# Substitutions in a minibinder against a Bradymonadales N-acetyltransferase

The target was an N-acetyltransferase from Bradymonadales, possibly a single domain of the protein, and the binder was a 90-residue miniprotein.

Target sequence: MNLRFSGEQSPATLTDTDTDVVVSRIDFRTDGDTFFLDYLWTNPEFRGQGHAREMVDHFSAFVQTRGGRITPICGVARAMMQGDARYTDVLHVGLRPR

Starting binder: MSKEDILELAKKSKNKDEKRLLEIAADNYDELGVPDSAKSVKALFDFVRNRLFLDFYDENGEPIYSVMVKYNEKTGELTIRRSYQSYKNV

The site took in the target's strand around F36 to T42, the stretch from T71 to R78, and H92 to L95 near its C-terminus. The binder faced it with several strands and their adjoining loops. All structures and changes in binding described here came from a computational model, and none was observed experimentally. Each mutant was made from, and compared with, the best design so far, called the template.

## The binder's sheet and the target's R78 and G94

F53W+N89Q was predicted to diminish binding sharply. Binder F53, on the second strand, had rested against target T71, R78 and L95, while N89 in the tail only grazed target R47. The mutant could not be docked reliably. Tryptophan may have been too bulky for the site, though the pair did not isolate that effect.

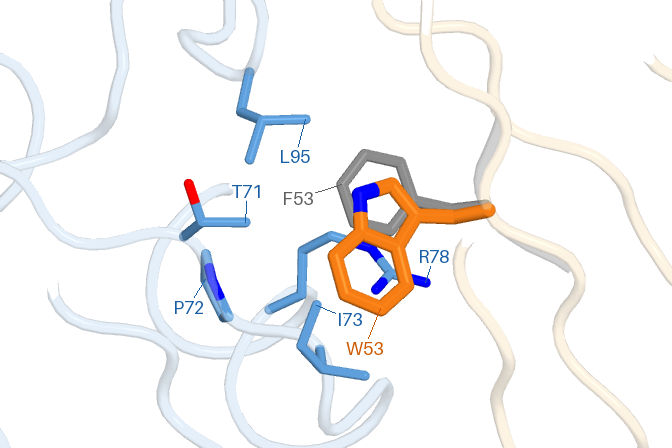
F53W laid onto the template's pose near T71, I73, R78 and L95, with the old side chain gray, the new one orange and target residues blue. Only one of the repeated predictions is pictured each time, with dashes for its possible hydrogen bonds; the text counts only contacts that most of the models share.

D46S was strongly disfavored by the calculation. The first-strand aspartate had lain against target G94, and with serine no dependable binding mode emerged. That modest contact did not explain so large a loss.

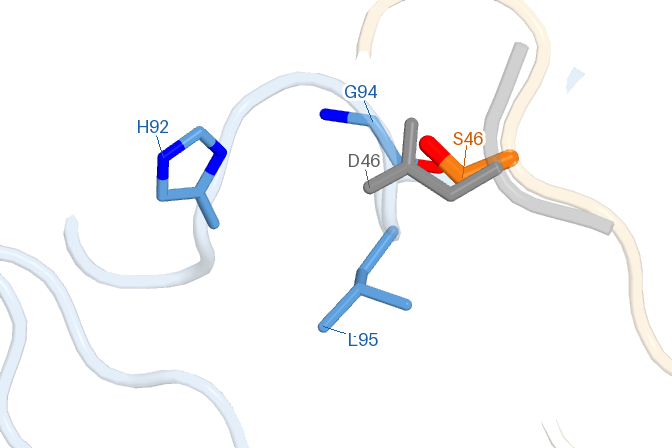
D46S beside target H92, G94 and L95.

Y84R was predicted to be neutral, and the template was unchanged. Tyrosine and arginine alike only brushed target Y39 from the fourth strand, so there was probably little to gain or lose in this pose.

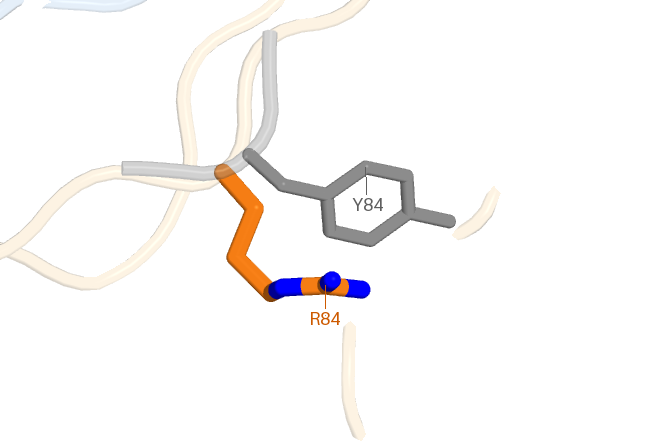
Y84R, with no target residue near enough to be drawn.

D46R was predicted to be highly deleterious. Arginine kept the G94 contact, hydrogen-bonded to that residue's backbone and reached target L95. However, binder R49 lost its hydrogen bond to target H92, and binder R51 stopped packing against target T71. The new contacts seemed to come at the expense of their neighbors.

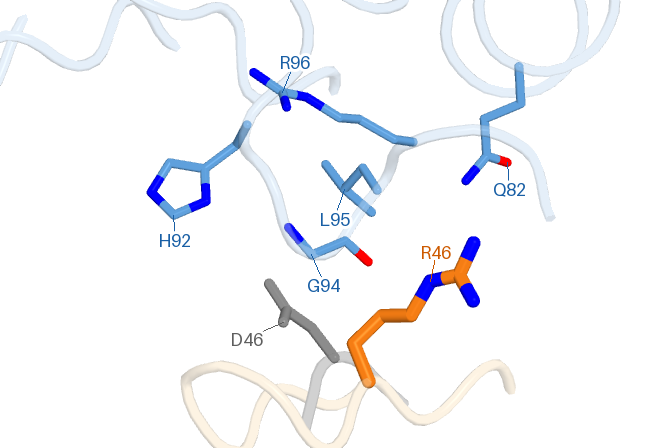
D46R among target Q82, H92, G94, L95 and R96.

The calculation heavily disfavored D55T. The second-strand aspartate had formed a salt bridge with target R78, which uncharged threonine could not replace. The mutant had no reliable pose, suggesting that the charge pair helped anchor the binder.

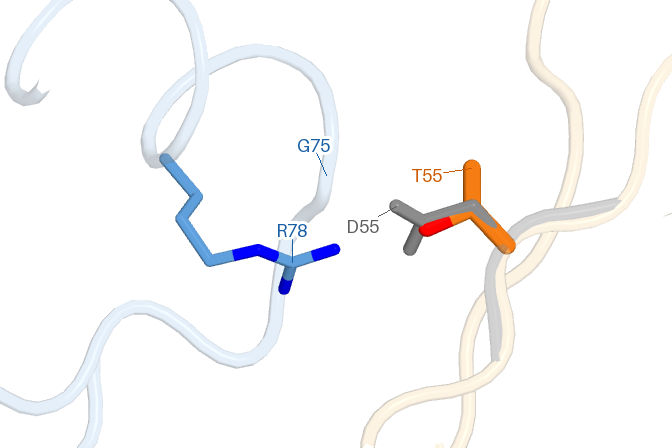
D55T laid onto the template's pose near target G75 and R78.

A large drop in binding was predicted for F53Y+R82V. The binder shifted to a different pose, with Y53 against target I73 instead of T71, R78 and L95. Position 82, which had grazed target R29 and I73, made no lasting contact as valine. The added hydroxyl may have suited the phenylalanine site poorly, but either substitution could have contributed.

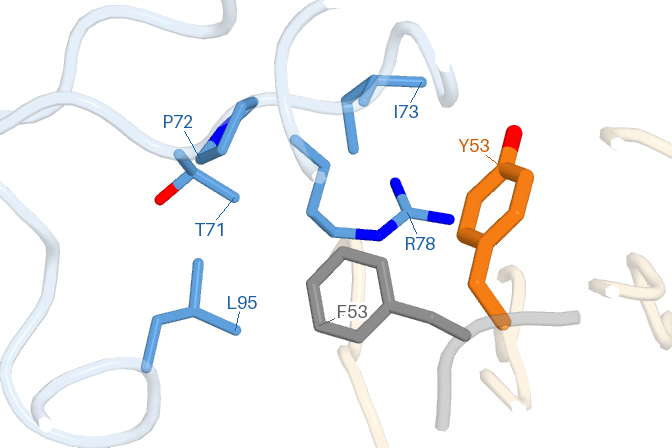
F53Y with target T71, P72, I73, R78 and L95.

## The loop at H92 and the neighboring strands

R49Y+R82K left predicted binding essentially unchanged and was not kept. In the binder's loop, tyrosine gave up arginine's hydrogen bond to target H92 but lay against both H92 and V93, perhaps an even trade. K82 only skimmed target I73.

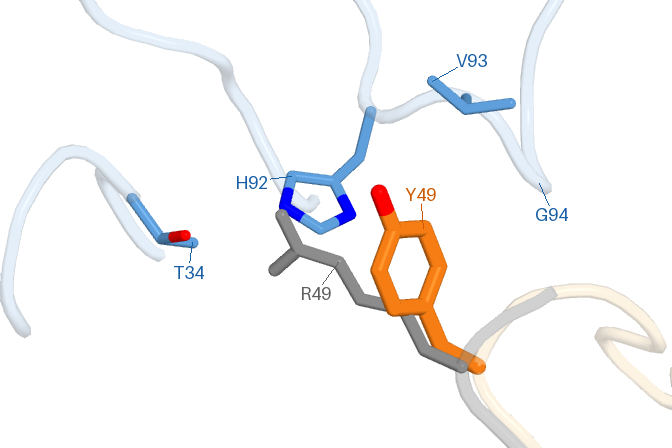
R49Y near target T34, H92, V93 and G94.

F53K was predicted to diminish binding severely. No credible pose remained once lysine replaced the ring that had bridged target T71, R78 and L95. This single substitution showed that position 53 mattered, plausibly because lysine removed a flat nonpolar surface and brought a positive charge toward R78.

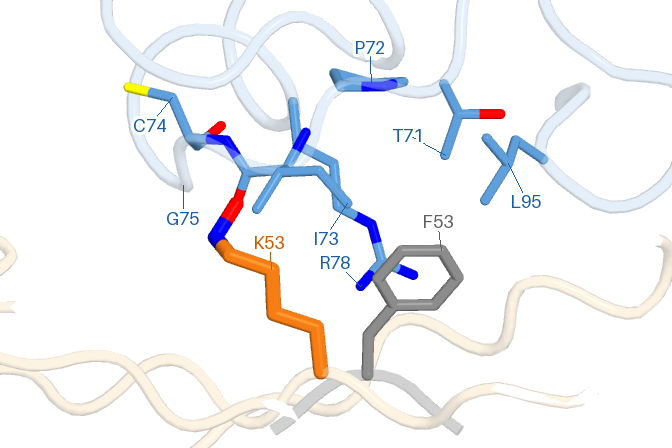
F53K with target T71 to G75, R78 and L95.

S83N was also strongly disfavored by the calculation. The fourth-strand serine had hydrogen-bonded to the backbone of target D38 and sat against I73. Asparagine can form hydrogen bonds too, yet the mutant could not be placed with confidence, which suggested a shortage of room.

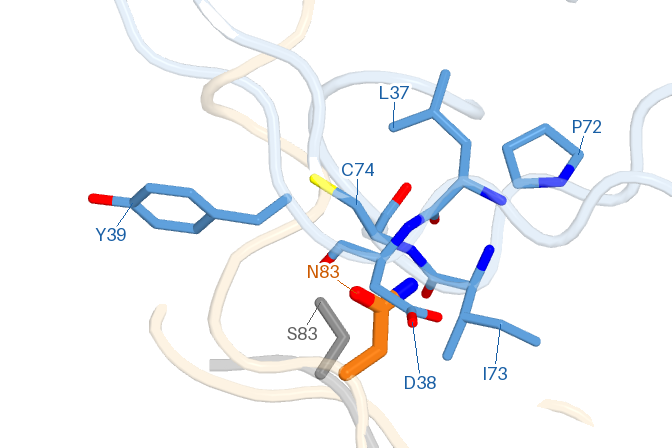
S83N laid onto the template's pose near target D38, Y39, I73 and C74.

R49Y+S86N was predicted to be deleterious. Y49 again lay against target H92 and V93, while loop position 86 went from packing against target Y39 to scarcely reaching it. Since R49Y had appeared in a neutral pair, S86N was the likelier cause, although it was never tested alone.

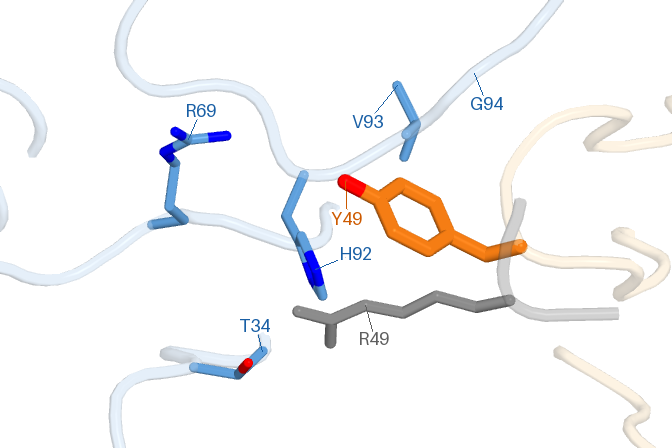
R49Y near target R69, H92, V93 and G94.

For R51S+F53N, the predicted loss of binding was large. Binder R51, on the second strand, had both hydrogen-bonded to and packed against target T71, whereas serine held no stable contact. N53 retained only R78. Binder R49 picked up the T71 interactions, apparently without making up for the two shortened side chains.

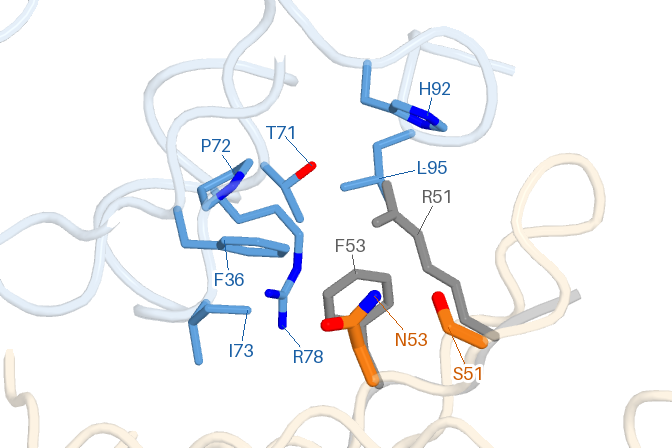
R51S+F53N with target F36, T71, R78, H92 and L95.

R49L+R82K was predicted to boost binding and became the template. Leucine lay against target H92 without the former hydrogen bond, K82 only skimmed I73, and binder M68 gained contact with target F36. This mutant differed from the neutral R49Y+R82K only at position 49, so leucine was preferred to tyrosine there. A compact hydrophobic side chain may have let the sheet settle more closely.

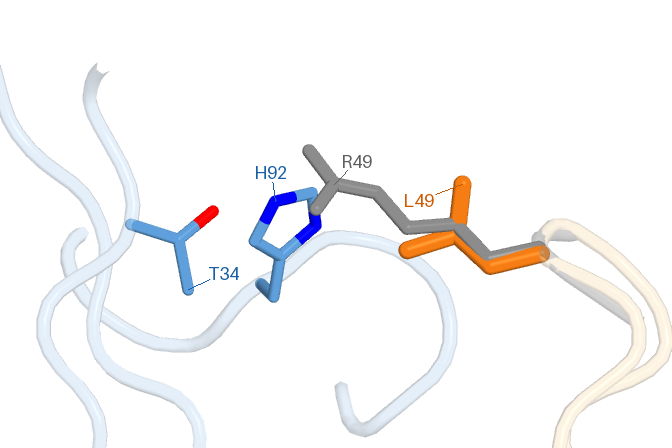
R49L beside target T34 and H92.

## The fourth strand and the tail

S83G+Q85S was favored by the calculation, and both substitutions were carried forward. Glycine lost serine's hydrogen bond to target D38 and only brushed D38 and I73. Q85 had bonded to the target's L40 backbone and lain against Y39, C74 and V76, whereas S85 bonded to the G75 backbone.

Between them, binder Y84 gained a backbone-to-backbone hydrogen bond with D38 and packed against Y39, though binder R81 lost contact with I73. Smaller side chains probably let the strand approach and pair with the target's strand, but neither substitution could be credited alone.

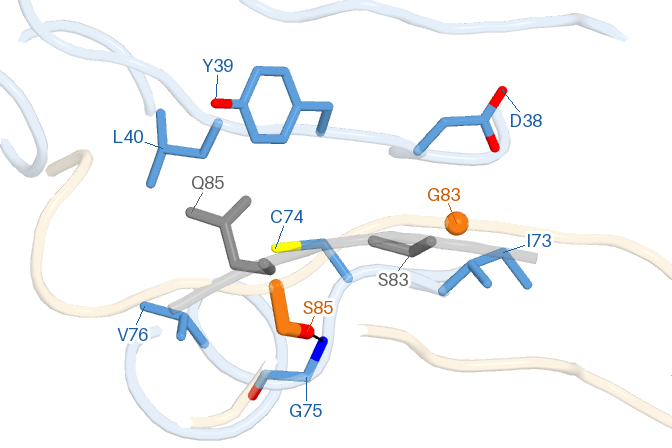
S83G+Q85S between target D38 to L40 and I73 to V76.

N89Q alone was predicted to be neutral and was not adopted. By now binder N89 hydrogen-bonded to target Y39 and paired with the T42 backbone. Glutamine preserved these bonds and added one to R47, to no evident benefit. Its tolerance here cast suspicion on F53W in the earlier pair, although the template had since changed.

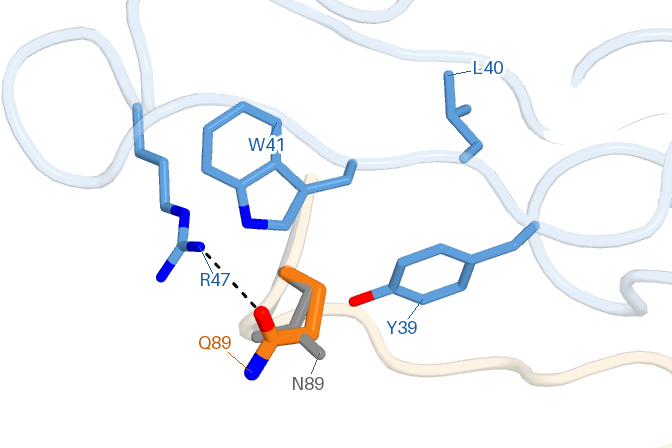
N89Q near target Y39, L40, W41 and R47.

D46Y+V90S was predicted to diminish binding greatly. Y46 exchanged the G94 contact for a hydrogen bond to target Q82 and packing against L95. At the binder's C-terminus, valine had packed against target L40 and V76 and made a backbone hydrogen bond to T42, while serine only grazed its surroundings. Binder L49, F53 and R81 gained contacts, but both R51 and F53 lost target T71. That disruption and the missing hydrophobic contact were each plausible causes.

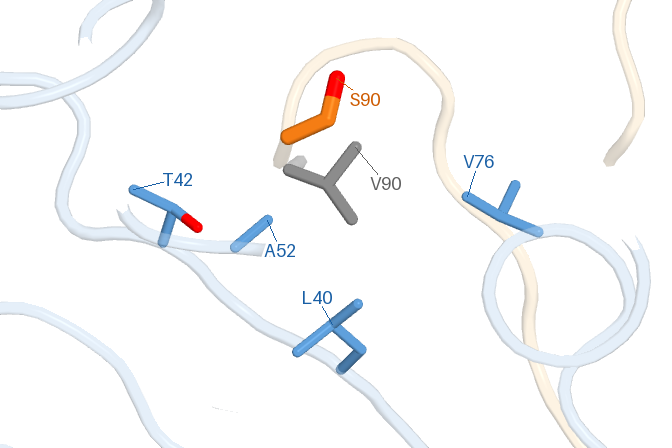
V90S among target L40, T42, A52 and V76.

On this template, Y84R was predicted to be beneficial, and it was retained. Arginine kept the D38 backbone pairing and the Y39 packing, and binder N89 came to rest against target R47. The gain came despite the like charge of target R25 nearby, and the contacts did not fully explain it. The same substitution had been neutral when position 84 hardly met the target, so its value seemed to depend on the strand's placement.

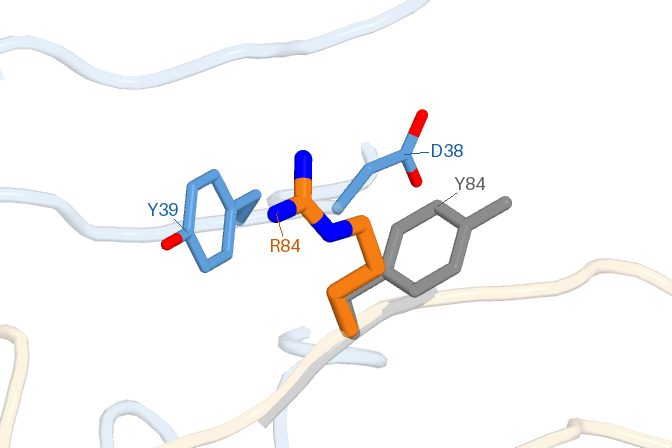
Y84R beside target D38 and Y39.

## The contacts at T71 and V76

R51F was predicted to be highly deleterious. Arginine's hydrogen bond and packing with target T71 both disappeared, and phenylalanine found no stable partner. The position appeared to need a long side chain able to donate a hydrogen bond.

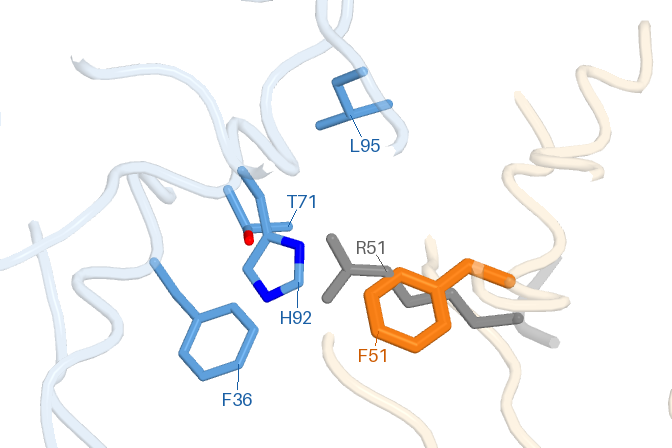
R51F near target F36, T71, H92 and L95.

The calculation strongly disfavored R51K+R84P. Lysine kept the charge but only brushed target F36 and T71, hinting that arginine's guanidinium group mattered. Proline still touched target Y39 but lost the backbone pairing with D38, as might be expected of a residue that lacks an amide hydrogen and fits poorly in strands. Binder P63, S66 and N89 also lost interactions with target V76, I73 and R47, respectively. The two substitutions' effects could not be separated.

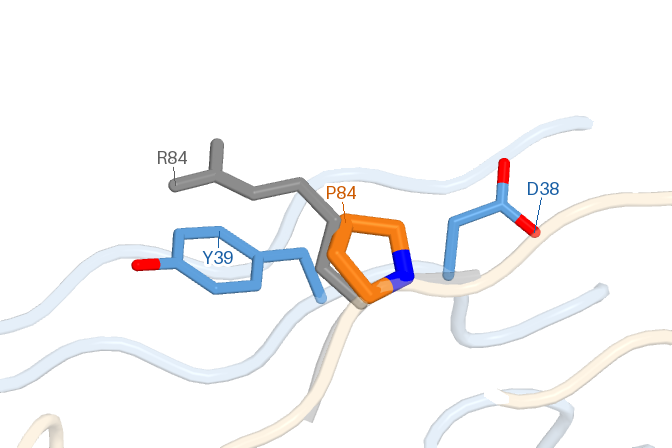
R84P beside target D38 and Y39.

S85W was predicted to diminish binding markedly. In this template, serine hydrogen-bonded to the backbone of target V76. Tryptophan replaced that bond with packing against C74 and V76, while binder S66, Y87 and N89 lost their packing against target I73, V76 and R47. The large ring probably wedged the surfaces apart.

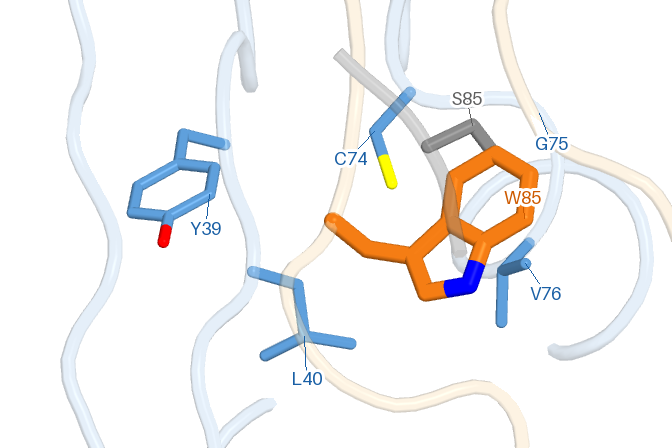
S85W among target Y39, L40, C74, G75 and V76.

## The interface as a whole

The best design carried R49L+R82K+S83G+Y84R+Q85S. It was predicted to bind far better than the starting binder, with a confidently modeled interface.

Final binder: MSKEDILELAKKSKNKDEKRLLEIAADNYDELGVPDSAKSVKALFDFVLNRLFLDFYDENGEPIYSVMVKYNEKTGELTIRKGRSSYKNV

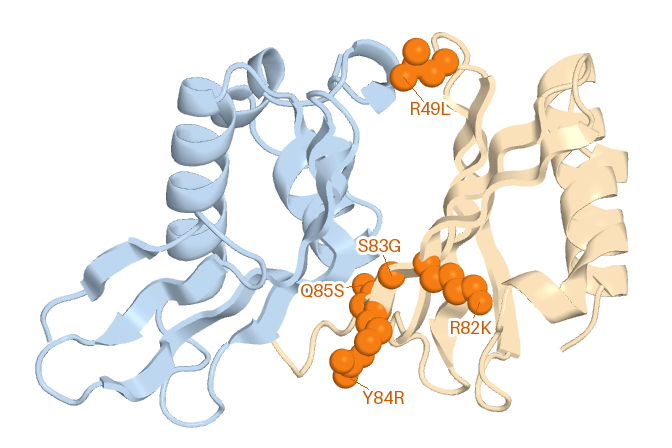
The final complex, with the target pale blue, the binder pale orange and side chains that differ from the start shown as orange spheres.

The predictions favored keeping the binder's second-strand anchors: R51 to hydrogen-bond with target T71, F53 as a nonpolar ring against T71, R78 and L95, and D55 as a negative charge for R78. They also favored D46 beside target G94, for reasons the contacts left unclear, and leucine over tyrosine at position 49 against H92.

On the fourth strand, the calculation preferred small residues at 83 and 85 together, flanking an arginine at 84 whose backbone could pair with target D38. Binder M68 against F36 and I73, and V90 against L40 and V76, supplied hydrophobic contacts, though neither was tested alone. Position 89 accepted either amide side chain.

The predictions argued against replacing the anchors or D46, against larger side chains at 83 or 85, and, less certainly, against proline at 84. New contacts were a poor guide when they displaced existing ones, particularly those with target T71 and V76.